Fitting a nanobody to ferrous iron transport protein A

A tyrosine sits at the end of a strand in ferrous iron transport protein A, offering both a flat ring and a hydroxyl. The site around it includes a glycine-rich loop, more strands and a hydrophobic helical patch. Our binder is a 118-residue nanobody. All structures and binding effects here come from a prediction model, and none from the bench.

Target: MRRRHRGGRRGHQHGHGKARDLYGACVGKQYTVEEVPATALLSCLGICPKSVVRKKYCYRMGGPVLLQVGSREVAVGKDIASQIIVREV

Starting nanobody: EVQLQESGGGLVQAGGSLRLSCAASGSSGSFFLMGWYRQAPGKQREVVAVINNDGGTDYVDSVKGRFTISRDNAKNTVYLQMNSLKPEDTAVYYCNVYRMDEVWESEWGKGTLVTVSS

Predicted structure:
């Protein structure tokens, strides 16, 4: 073994917020993207691991999520948004 | 690529009515969600009303009871019936449409101007 546990990983500490899917995440907050489904379109729009996005709106009836990604506004359909894992900044 | 064309805006006195239409072309499929949005001068664009493919609707509180969203799936067209208009409803109105499994950068058309005079 030369992979060491860091002290903060013994179950008593987490980073910012819990990881959760983007579709279920709270509106109005900024998130760091942790996981994305495989699609070239997400990365072309700046939605990739370690990116920061702001969730601007989610249509209550299963519609897309609206994100601010830098200077872009990006709409992400429910199926795809449910596969994107984020953590509150 | 989807092309959106808003129409039906105009000048109307308070208490009057207008019906907005938006046809979506350039796509062979149906859309999961269609919606109307508006942007007043100096303000951010806000959601006005949305309708899903099952007919479920949602509205911003300020228009509930006055505006009705509807859609015609055969024509890929969304409508907004606006009754009892108020000067506060003055804005450029935009539509948008999307499928559940898509990702795209939001592109907004020119919109259709609604001006409500007192």

Numbering is sequential along each chain, with no antibody scheme. Initially, binder L33, Y37, V47, V50 and Y98 surround that tyrosine, target Y59, while CDR3 pairs its backbone with target E73, A75 and G77. Each trial mutates the baseline, the best nanobody so far.

1. L33→Y in CDR1, N52→D in CDR2, and Y98→L and E102→A in CDR3 come out far ahead in the prediction. Where L33 met only target Y59, Y33 also reaches P64 and hydrogen bonds to the backbone of R60 and G63. N52 only grazed target M61, but negatively charged D52 forms a salt bridge with R60. L98 keeps target Y59 while giving up G63 and P64, and A102 retains the backbone bond to G77. The mutations share the credit and form the new baseline.

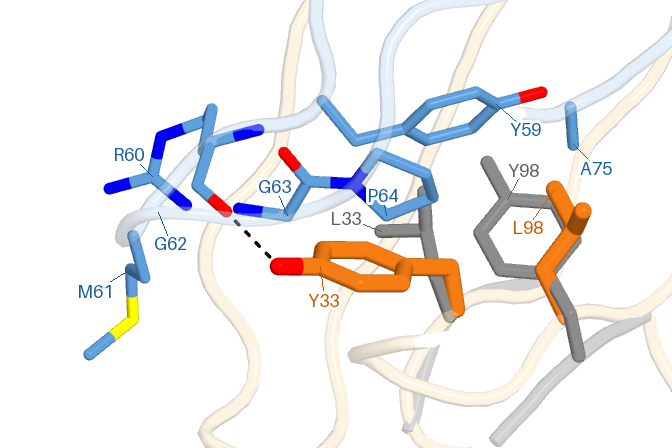
L33→Y and Y98→L near target Y59, R60 and P64, with old side chains gray, new ones orange and the target blue. Here and below, any dashes link polar atoms that lie close in one sampled model; the text goes by what most predictions agree on, which may be fewer bonds.

2. With S30→G and F31→I in CDR1, plus M100→R and W104→S in CDR3, the predicted effect is strongly negative. No reliable binding pose emerges. Of the replaced residues, only W104 had substantial contact, against target P64 and A75. Losing its ring may matter, but this group cannot show that.

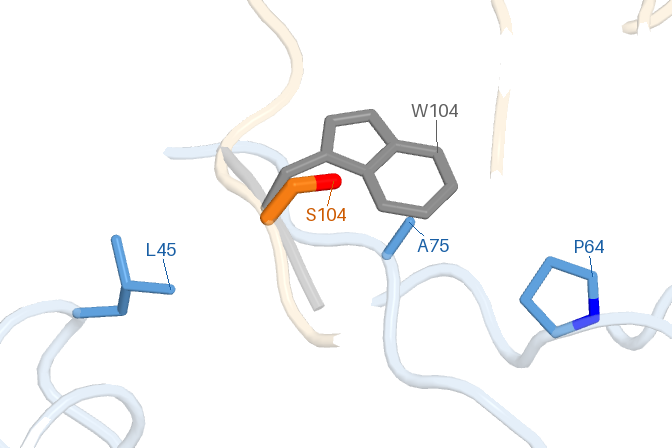
W104→S beside target L45, P64 and A75.

3. W104→L alone underperforms badly in silico. The model again cannot place the nanobody with confidence. Leucine could still make the backbone bond to target A75, so this baseline seems to depend on the tryptophan side chain.

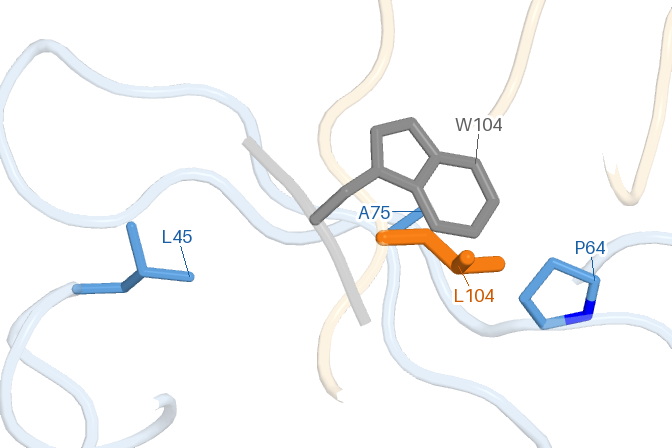
W104→L beside target L45, P64 and A75.

4. D52→N, a reversal in CDR2, is predicted to be very damaging. The pose becomes uncertain. Asparagine is about the size of aspartate but neutral, which suggests that the charge pairing with target R60 helps anchor this design.

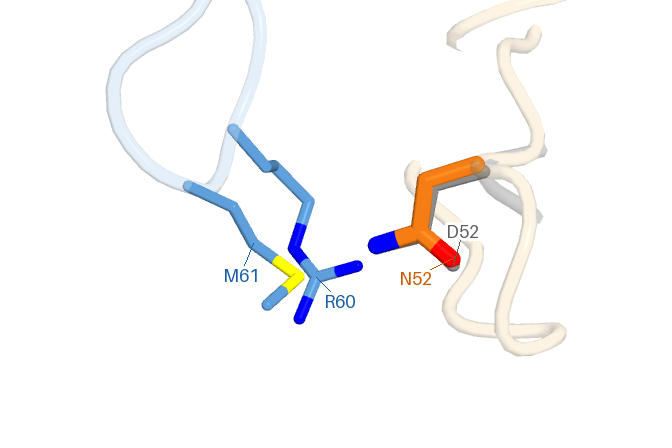
D52→N near target R60 and M61.

5. Y33→I in CDR1, with V103→G, E105→M and S106→V in CDR3, falls far behind in the prediction. No convincing complex forms. Isoleucine lacks the hydroxyl that Y33 offered the target loop, and glycine cannot replace V103 against target L41, L42, V76 and I80. Either loss could contribute.

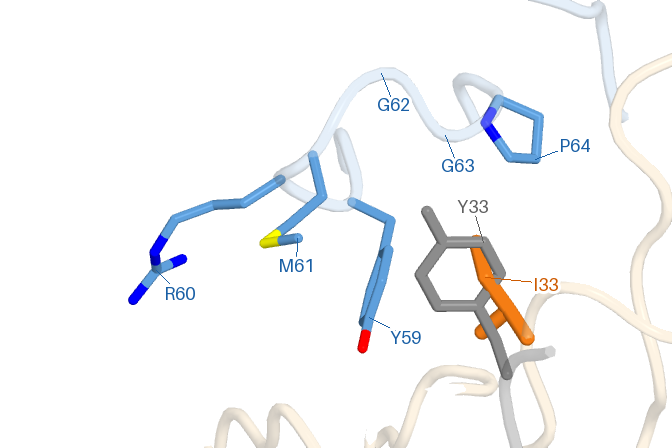
Y33→I beside target Y59, R60, G63 and P64.

6. S106→L in CDR3 is expected to help greatly. Serine touched only target E73. Leucine preserves the backbone bond there and also nestles against L66, V74 and A75, plausibly burying a nonpolar patch that serine left uncovered. This becomes the baseline.

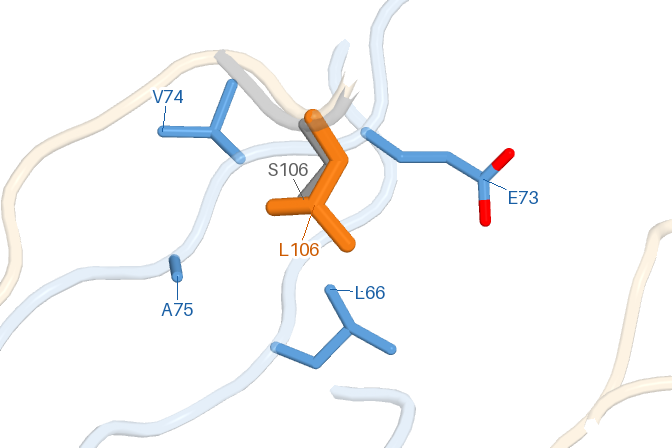
S106→L among target L66, E73, V74 and A75.

7. For L98→F in CDR3, the predicted effect is negative. Both side chains lean on target Y59, so the contacts offer no clear explanation. The ring may simply fit less comfortably, and L98 stays.

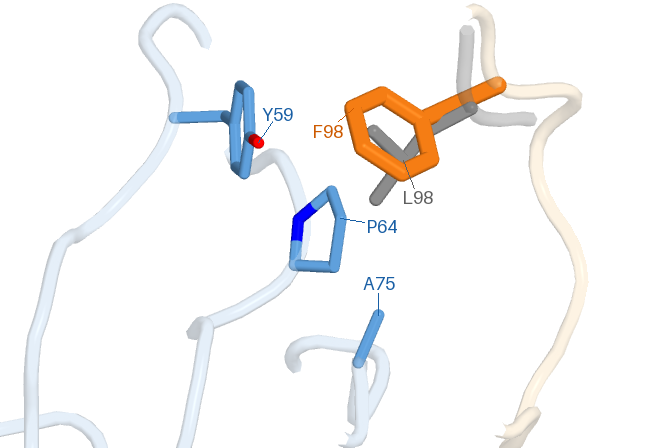
L98→F near target Y59, P64 and A75.

8. L106→V comes out behind in the prediction. Valine still touches target A75, but loses L66, V74 and the backbone bond to E73, while contacts shift elsewhere too. Its shorter side chain probably cannot span the patch.

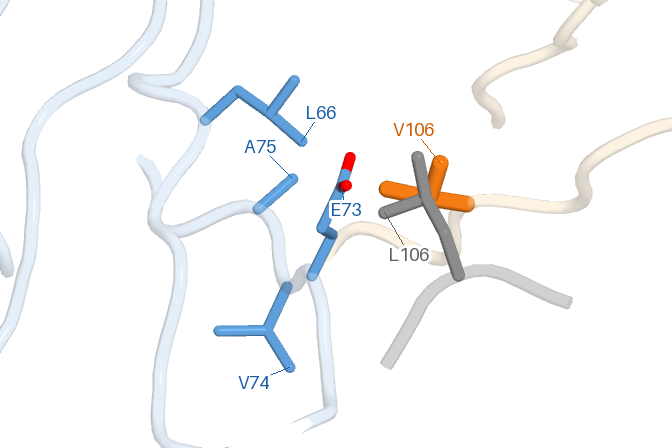
L106→V among target L66, E73, V74 and A75.

9. Y33→F in CDR1, together with L98→S, R99→K and L106→F in CDR3, is expected to hurt considerably. F33 stays against target Y59 and P64 but, lacking a hydroxyl, loses the loop hydrogen bonds. S98 leaves Y59, F106 loses V74, and K99 makes no lasting contact. The binder framework also lets go of target R54. No single cause can be picked out.

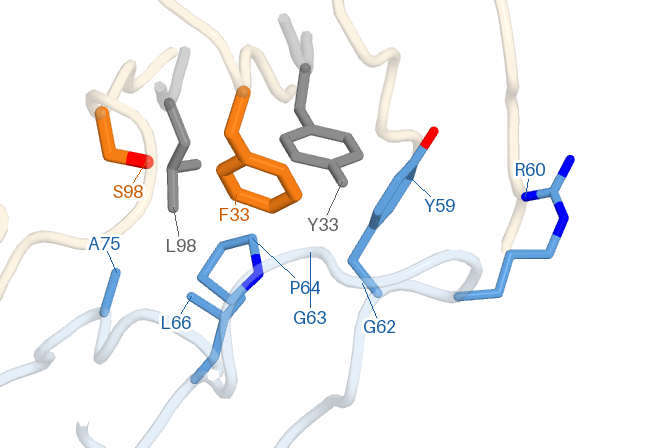
Y33→F and L98→S near target Y59, R60, G63 and P64.

10. W104→A in CDR3 outperforms the baseline in silico. In this baseline, tryptophan contributes only a backbone bond to target A75, which alanine keeps. Binder L98 now reaches A75 and binder R45 rests against target E73, although E105 loses a salt bridge to target R72. Unlike in trial 3, L106 is present and may make the ring dispensable. A104 is carried forward.

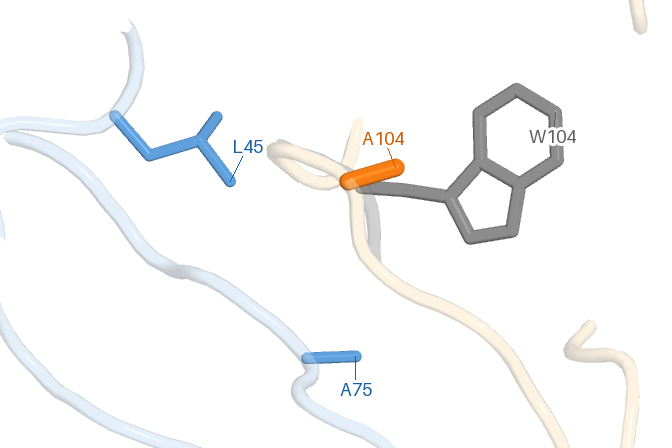
W104→A beside target L45 and A75.

11. M100→Y in CDR3 is predicted to be tolerated, with no real gain. Methionine touches target M61. Tyrosine adds G62 and G63 and hydrogen bonds to the loop backbone, yet the extra contact brings no modelled advantage. M100 remains.

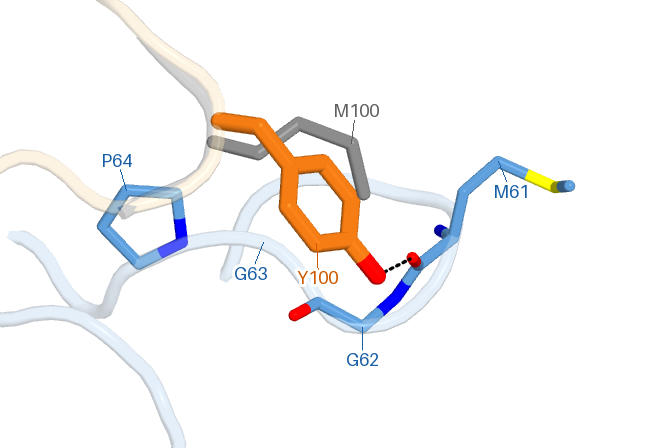
M100→Y along target M61, G62, G63 and P64.

12. D58→M in CDR2, with D101→H, V103→Y and A104→Y in CDR3, comes out far behind in the prediction. M58 loses aspartate's hydrogen bond to target Y57 and its contact with R60. Y103 covers more of the helical patch and hydrogen bonds to target T39, Y104 keeps the A75 backbone bond, and H101 finds no partner. Lost polar contact or added bulk could be responsible.

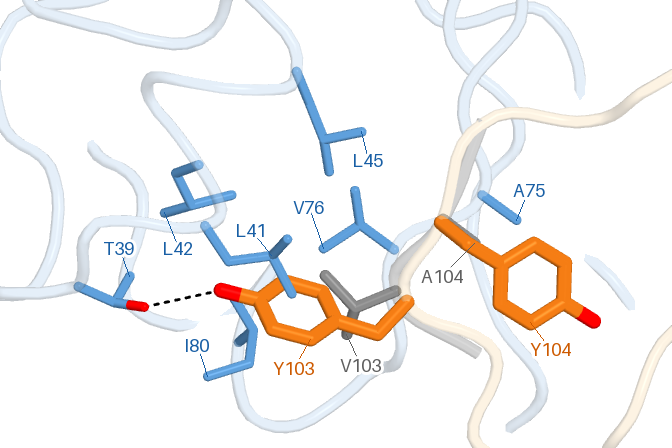
V103→Y and A104→Y near target T39, L41, A75 and I80.

13. R99→V in CDR3 makes little predicted difference. Both residues only brush target P64, so the charge seems unimportant here. The baseline keeps R99.

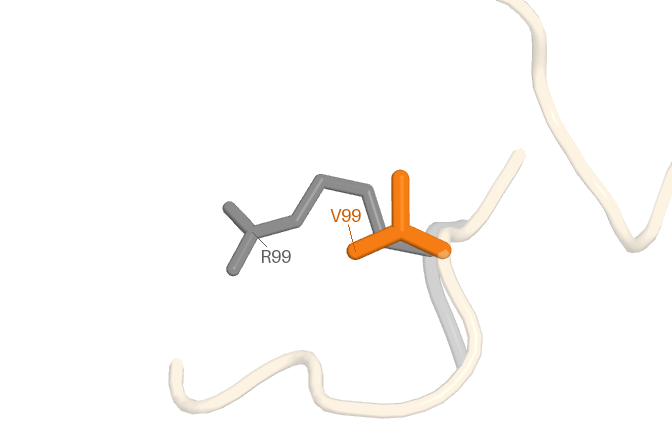
R99→V, with no target residue near enough to draw.

14. Y33→W in CDR1, V50→R in CDR2, and V103→T and L106→I in CDR3 underperform heavily in silico. W33 loses the loop hydrogen bonds, I106 loses target L66 and A75, and D52's salt bridge to target R60 disappears, perhaps disturbed by the positive R50. New hydrogen bonds from R50 to target Y57 and from T103 to G77 evidently do not compensate.

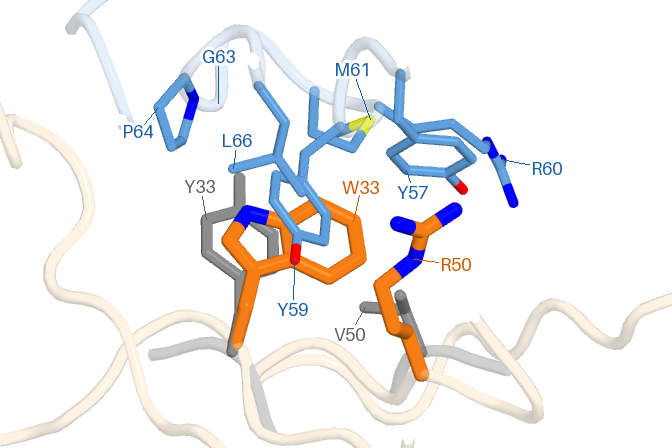
Y33→W and V50→R near target Y57, Y59, R60 and P64.

15. L106→S is predicted to be severely damaging. With leucine's cover of target L66, V74 and A75 removed, no dependable pose remains. Serine allowed one earlier, alongside W104, which suggests that CDR3 needs a large hydrophobic anchor on this stretch and now relies on L106.

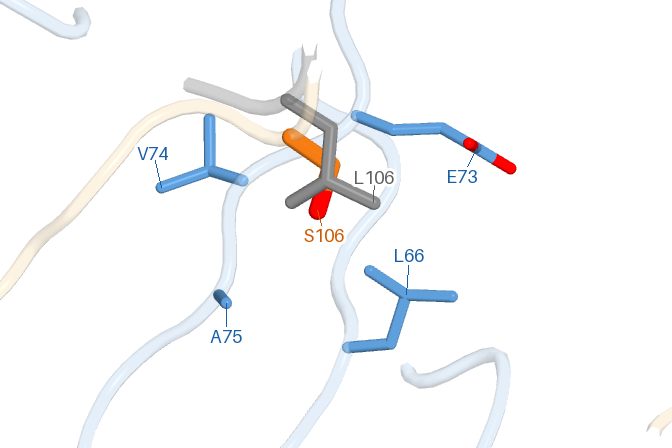
L106→S among target L66, E73, V74 and A75.

16. T57→P in CDR2 comes out level in the prediction. Threonine scarcely meets target R60, whereas the proline variant makes a backbone hydrogen bond to it. That brings no apparent benefit, so T57 stays.

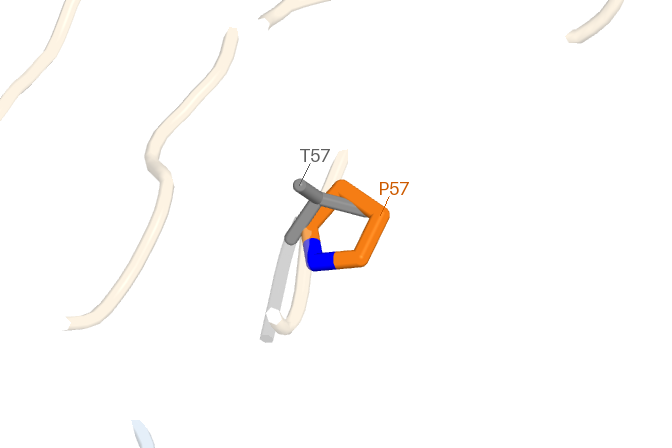
T57→P, with no target residue near enough to draw.

The best design is the one from trial 10, carrying L33→Y, N52→D, Y98→L, E102→A, W104→A and S106→L. Its modelled interface is confident, and it is predicted to bind far better than the start.

Final nanobody: EVQLQESGGGLVQAGGSLRLSCAASGSSGSFFYMGWYRQAPGKQREVVAVIDNDGGTDYVDSVKGRFTISRDNAKNTVYLQMNSLKPEDTAVYYCNVLRMDAVAELEWGKGTLVTVSS

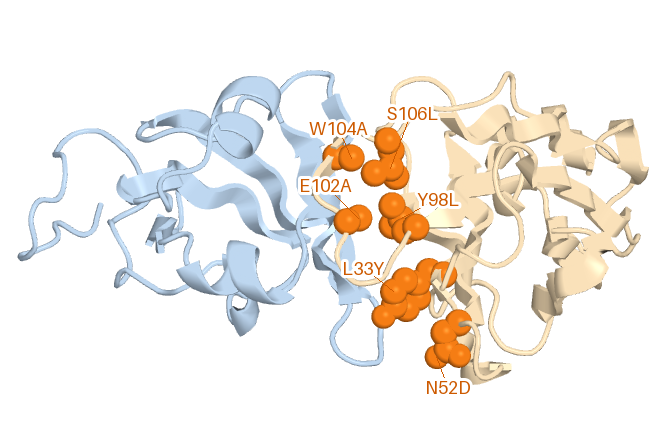
The final complex, with the target pale blue, the binder pale orange and mutated side chains as orange spheres.

What does this target want? The predictions favor a negative charge at binder position 52, facing target R60, and leucine at 106, covering target L66, V74 and A75. Around target Y59, they prefer leucine to phenylalanine at 98. They also appear to favor tyrosine at 33, whose hydroxyl can reach the loop backbone, though it was never changed alone. Backbone bonds from binder 102, 104 and 106 to target G77, A75 and E73 hold CDR3 in place, and alanine is preferred to tryptophan at 104 once L106 is present. Framework residues Q44, R45 and E46 add polar contacts with target R54, K56 and E73.

The predictions argue against neutralizing D52, shrinking L106, or giving up W104 before that leucine is in place. The substitutions tried at binder 57, 99 and 100 offer no expected gain, even when they add hydrogen bonds.